Q: How does a nanobody grip a site where exposed hydrophobic side chains lie among charged ones, covering the former without stranding the latter? The target is the S1 motif domain of polyribonucleotide nucleotidyltransferase from Sphingopyxis alaskensis.

Target: GKIYDGKVVNLVDFGAFVNFMGGKDGLVHVSEIRNERVEKVADVLSEGQDVKVKVLEIDPRGKVRLSMR

Starting nanobody: EVQLVESGGGLVQPGGSLTLSCAASGFSVDDNIMAWYRQAPGKKRELVAGILWDGLLSYMDSVKGRFTISRDNAKNSVYLQMNSLRAEDTAVYYCATIPDTRSGGGVRYGGSLWGQGTLVTVSS

A: Every structure and verdict on binding here is a prediction, untested by experiment. Numbering is sequential along each chain, with no antibody scheme. Changes are always in the binder, and each mutant is compared with the working design, the best so far.

Q: What does T101->Y do in CDR3?

A: It is expected to make little difference. Threonine only grazes the target, whereas tyrosine rests on target F17 and D25 and hydrogen-bonds to the D25 and V64 backbones. Binder L52 and S58 each lose a contact, perhaps cancelling the gain. T101 stays.

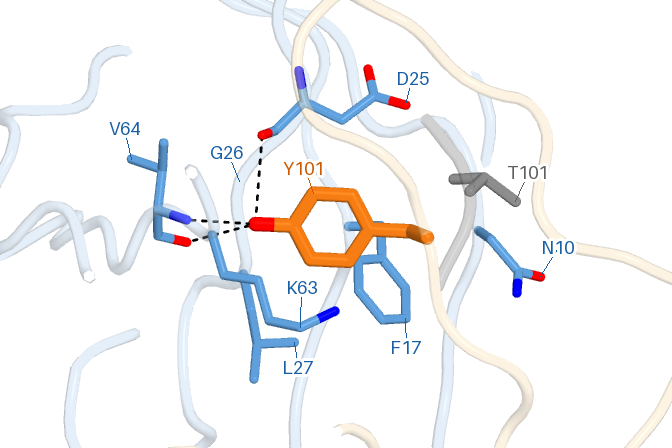
T101->Y near target F17, D25 and V64, with the old side chain gray, the new one orange and target residues blue. Each close-up shows one of several predicted models, with close polar atoms joined by dashes; the description keeps to bonds found in a majority of the models.

Q: And L56->Q + R108->Q, in CDR2 and CDR3?

A: The pair is expected to hurt. Binder L56 lies against target H29, while R108 has no steady partner. A polar glutamine may cover the histidine ring less well, but the mutant has no reliable pose to check.

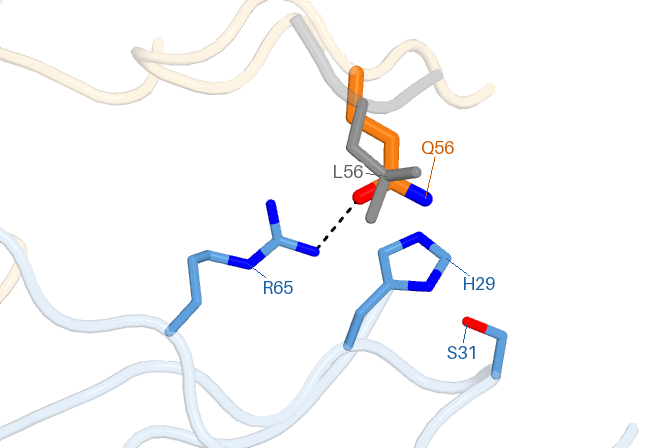
L56->Q beside target H29, S31 and R65.

Q: What about S103->T in CDR3?

A: Binding is expected to stay about level. Serine's hydrogen bond to the target G23 backbone and its packing on G23 and K24 disappear, suggesting they are dispensable. Binder Y109 gains target F17, while Y37 and L52 lose some packing. Serine remains.

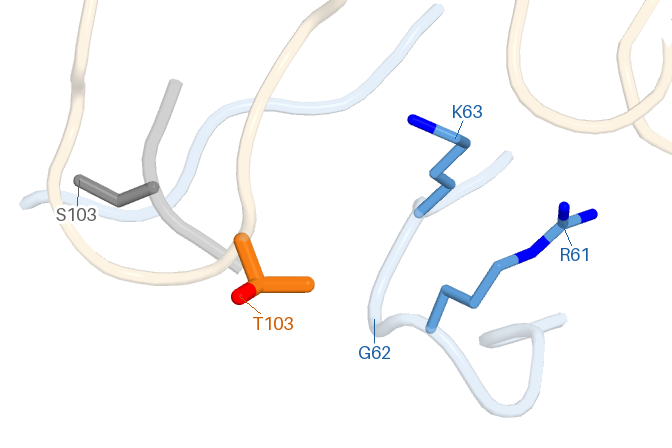
S103->T near target R61, G62 and K63, with the old binder laid onto the new pose.

Q: How does D30->M + L52->E fare, in CDR1 and CDR2?

A: It is expected to hurt. Binder D30 forms a salt bridge with target R61, and L52 touches target L27, H29 and R65. Losing the ion pair or burying a carboxylate could each be costly, though the mutant cannot be placed confidently.

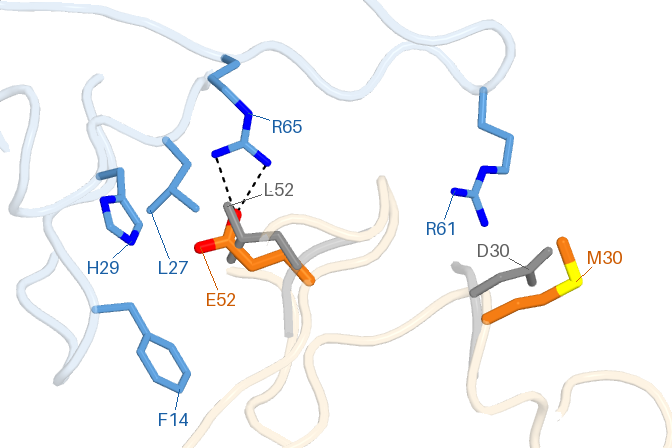
D30->M + L52->E with target F14, L27, H29, R61 and R65.

Q: And L56->I + S112->F, in CDR2 and CDR3?

A: This is expected to help, and it becomes the working design. Isoleucine still covers target H29, and phenylalanine reaches target V12 where serine had no steady contact. The pose shifts: binder R102 meets target R61, and V107 pairs backbones with target D25, while binder D31 loses its salt bridge to target K63 and I98 leaves target V12. Added hydrophobic burial is a plausible reason, but neither change is isolated.

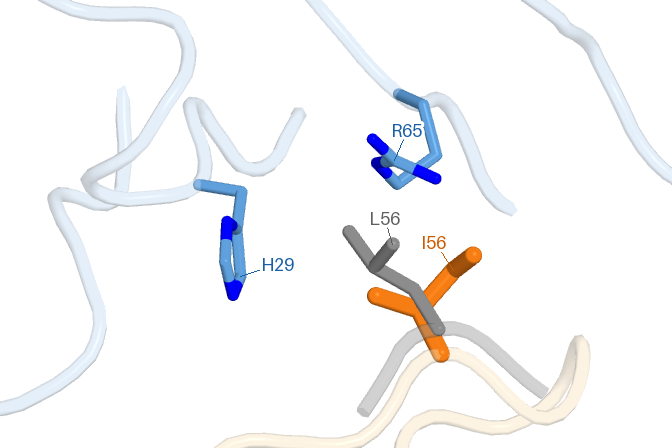
L56->I beside target H29 and R65.

Q: What about L52->Y + I56->L, both in CDR2?

A: Together they are expected to hurt badly, and no dependable pose emerges. Binder L52 nestles among target F14, L27 and R65, where tyrosine may be too bulky. Position 56, on target H29, returns to leucine, and its share of the loss is unknown.

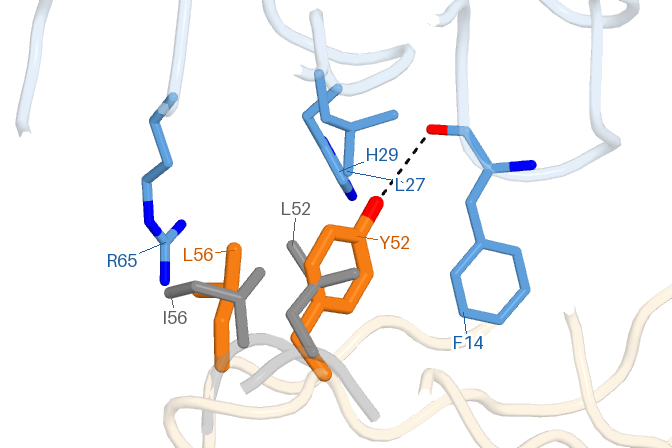
L52->Y + I56->L among target F14, L27, H29 and R65.

Q: And N32->D + R102->A, in CDR1 and CDR3?

A: These are expected to hurt greatly. Binder N32 only brushes target K63, while R102 lies along target R61 and hydrogen-bonds to its backbone. A more negative binder might seem suited to this basic patch, and without a trustworthy pose the loss remains unexplained.

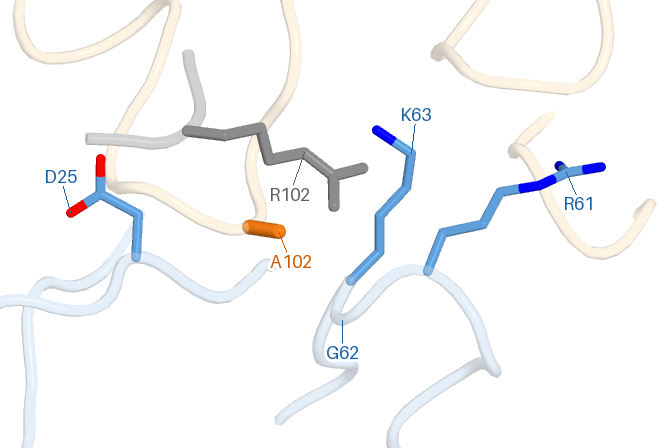
R102->A near target D25, R61 and K63, with the mutant laid onto the earlier pose.

Q: What does W53->Y do alone in CDR2?

A: It is expected to hurt severely. The tryptophan spans target L27, D59, K63 and R65, and a broad indole suits both leucine and the long stems of basic side chains. Tyrosine probably covers too little, although its placement is uncertain.

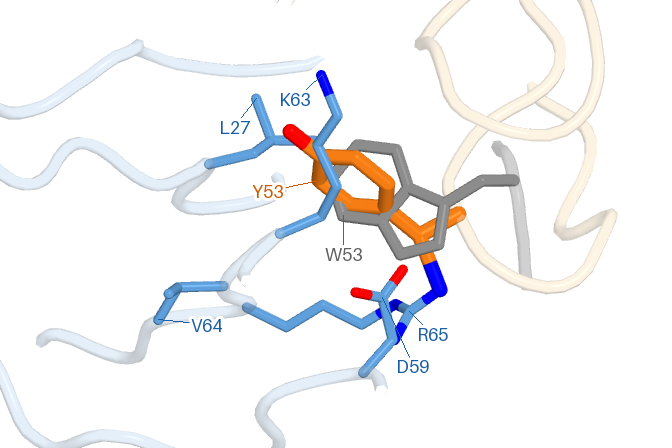
W53->Y among target L27, D59, K63, V64 and R65.

Q: And W53->L + G105->R, in CDR2 and CDR3?

A: This too is expected to hurt severely, leaving no convincing pose. Leucine gives up the indole's flat surface, and arginine adds bulk and positive charge where glycine skims target K24. Either could contribute.

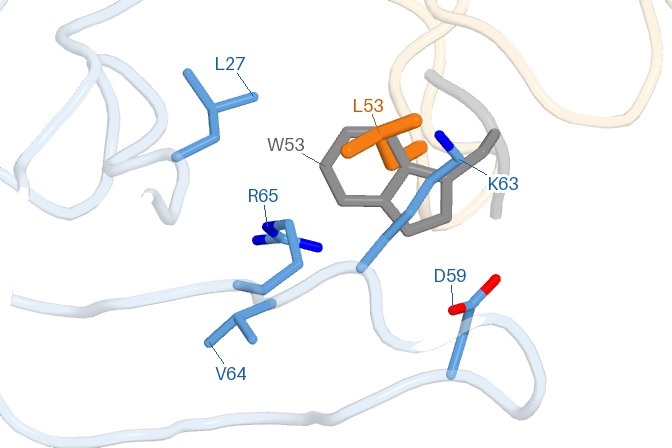
W53->L near target L27, K63 and R65, with the mutant laid onto the earlier pose.

Q: How about R102->I + F112->A, both in CDR3?

A: They are expected to hurt. Isoleucine still touches target R61 but drops the hydrogen bond to its backbone, and alanine no longer reaches target V12. Binder Y37 also loses its bond to target D13. New packing of V107 on target K63 apparently cannot compensate.

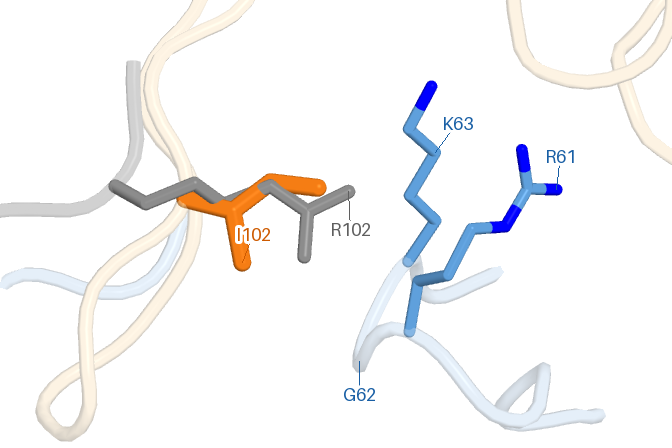
R102->I beside target R61, G62 and K63.

Q: What does S58->T do in CDR2?

A: It is expected to help, and joins the working design. Threonine keeps serine's hydrogen bond to target H29 and adds packing on target F14. Its extra methyl group likely supplies hydrophobic contact while the hydroxyl stays in use.

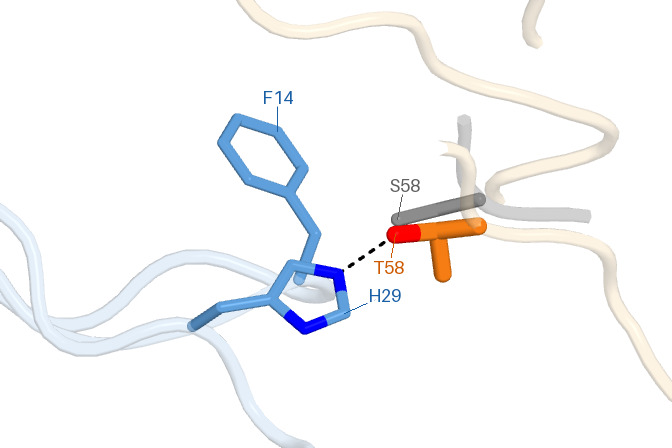
S58->T beside target F14 and H29.

Q: And D31->T + Y109->V, in CDR1 and CDR3?

A: That mutant is expected to hurt binding greatly. Threonine still touches target R61, but aspartate's salt bridge there and the backbone hydrogen bond to target K63 go. Valine abandons tyrosine's packing on target F17 and D25, and binder V107 loses its backbone pairing. The blame cannot be divided.

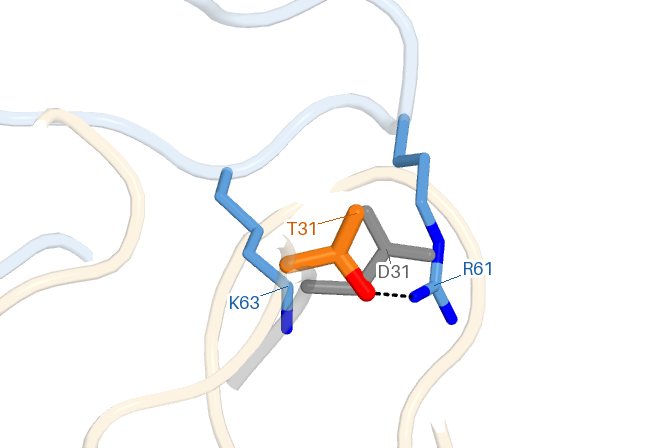
D31->T beside target R61 and K63.

Q: What about T58->R in CDR2?

A: Arginine is expected to hurt badly. It touches target F14 and V30 and bonds to the D13 backbone, but gives up the target H29 hydrogen bond that serine and threonine both make. Binder D54 also stops packing on target R65. A small hydroxyl-bearing residue seems the better fit.

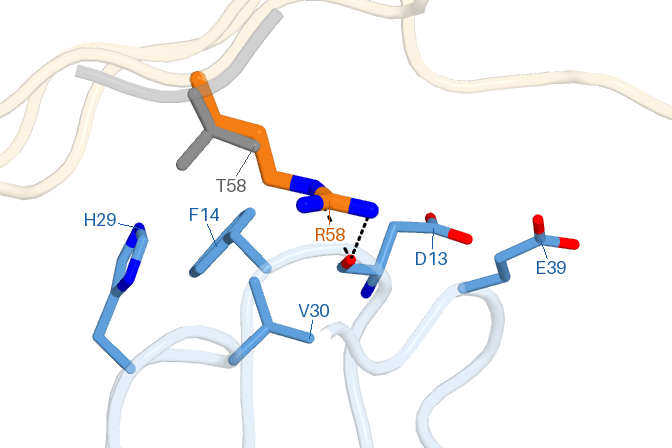
T58->R among target D13, F14, H29 and V30.

Q: And L52->V + V107->L, in CDR2 and CDR3?

A: The combination is expected to hurt. Position 52 keeps target L27 but loses F14 and R65, perhaps because valine is shorter. Position 107 trades its backbone bond with target D25 for packing on V12. The pose shifts, taking binder W53 off target D59 and loosening R102 from target R61.

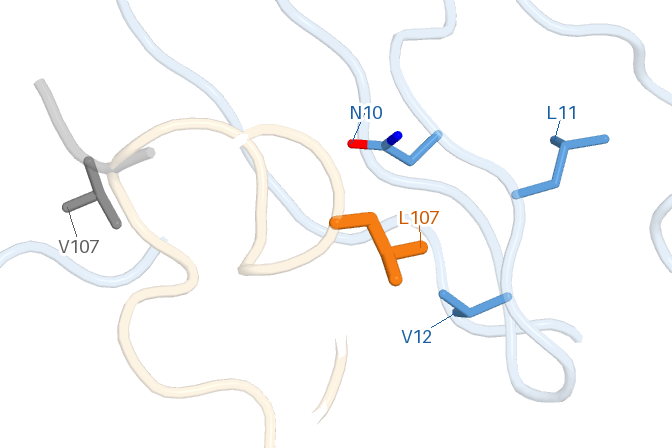
V107->L near target N10, L11 and V12, with the old binder laid onto the new pose.

Q: How does R102->Q + S103->V fare in CDR3?

A: It is expected to help, and both changes are kept. Glutamine preserves the hydrogen bond to the target R61 backbone without putting a positive charge beside that arginine, though packing there goes. Valine grazes target G23 and K24, where serine by now has no steady contact. Reduced repulsion is plausible, but the changes are not separated.

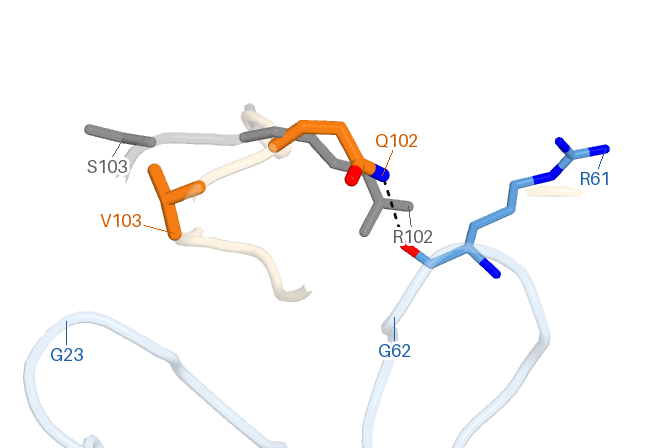
R102->Q + S103->V near target G23, R61 and G62.

Q: What does W53->F do in CDR2?

A: Phenylalanine is expected to hurt greatly. It retains target L27, K63 and V64 but loses D59 and R65. Together with the tyrosine result, this suggests that tryptophan's reach matters beyond its being aromatic.

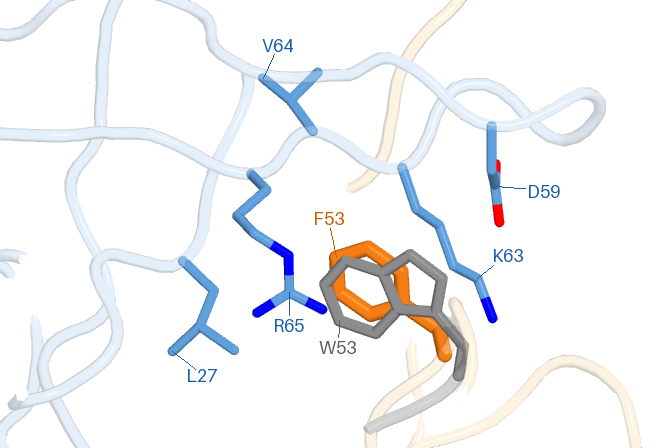
W53->F among target L27, D59, K63, V64 and R65.

Q: And I56->N + D100->Q, in CDR2 and CDR3?

A: They are expected to hurt severely. Asparagine leaves target H29 and merely brushes R65, while glutamine reduces the salt bridge with target K63 to packing. Binder D30 and D31 gain polar contacts, seemingly too little to replace a hydrophobic contact and that ion pair.

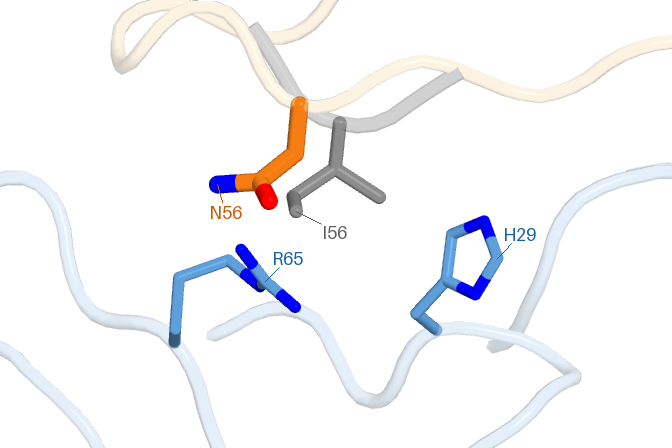
I56->N beside target H29 and R65.

Q: What about D31->F + Y109->I, in CDR1 and CDR3?

A: This pair is expected to hurt badly. Phenylalanine keeps the backbone bond to target K63 and packing on R61, but cannot form the salt bridge. Isoleucine loses target F17 and D25, and binder W53, V107 and F112 shed contacts too. Again, positions 31 and 109 change together, so neither can be singled out.

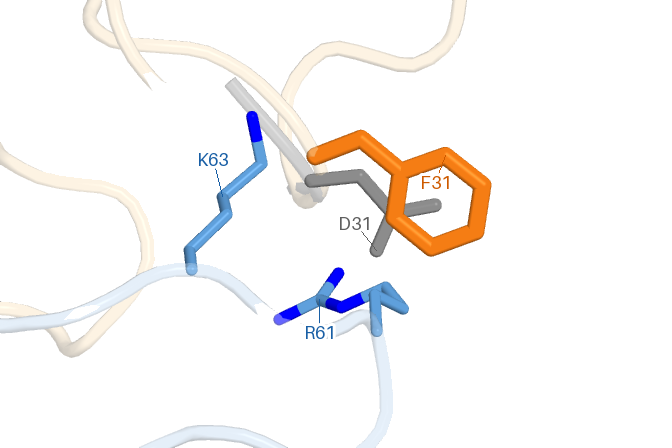
D31->F beside target R61 and K63.

Q: Which design comes out best overall?

A: The one carrying L56->I + S58->T + R102->Q + S103->V + S112->F, which is predicted to bind far better than the start.

Final nanobody: EVQLVESGGGLVQPGGSLTLSCAASGFSVDDNIMAWYRQAPGKKRELVAGILWDGILTYMDSVKGRFTISRDNAKNSVYLQMNSLRAEDTAVYYCATIPDTQVGGGVRYGGFLWGQGTLVTVSS

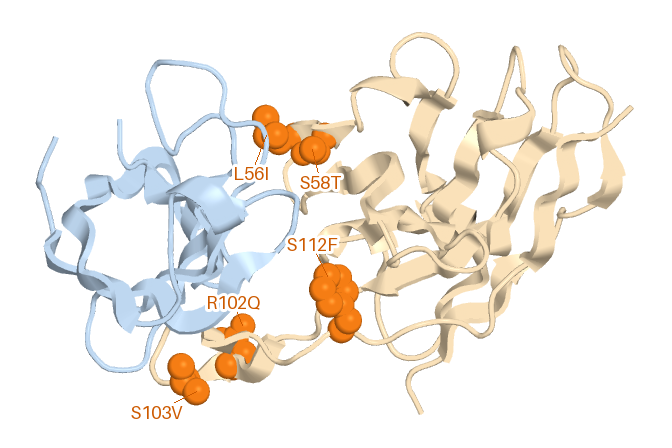
The final complex, with the target pale blue, the binder pale orange and side chains that differ from the start as orange spheres.

Q: What does this target want from a binder?

A: The predictions favor hydrophobic cover over target V12, F14, F17 and L27, supplied by binder I33, L47, L52, W53, I98, Y109 and F112. The clearest preferences are tryptophan at 53 and threonine at 58, which serves both target F14 and H29. Paired changes point, less firmly, to leucine at 52, an aliphatic residue at 56 and aromatics at 109 and 112.

Around that core, they favor binder D31, D100 and D54 facing target R61, K63 and R65 respectively, a neutral hydrogen-bonding residue at 102, and V107 pairing backbones with target D25. They disfavor smaller rings at 53 and arginine at 58, along with combinations that resize or charge 52, make 56 polar or remove the acids at 31 and 100.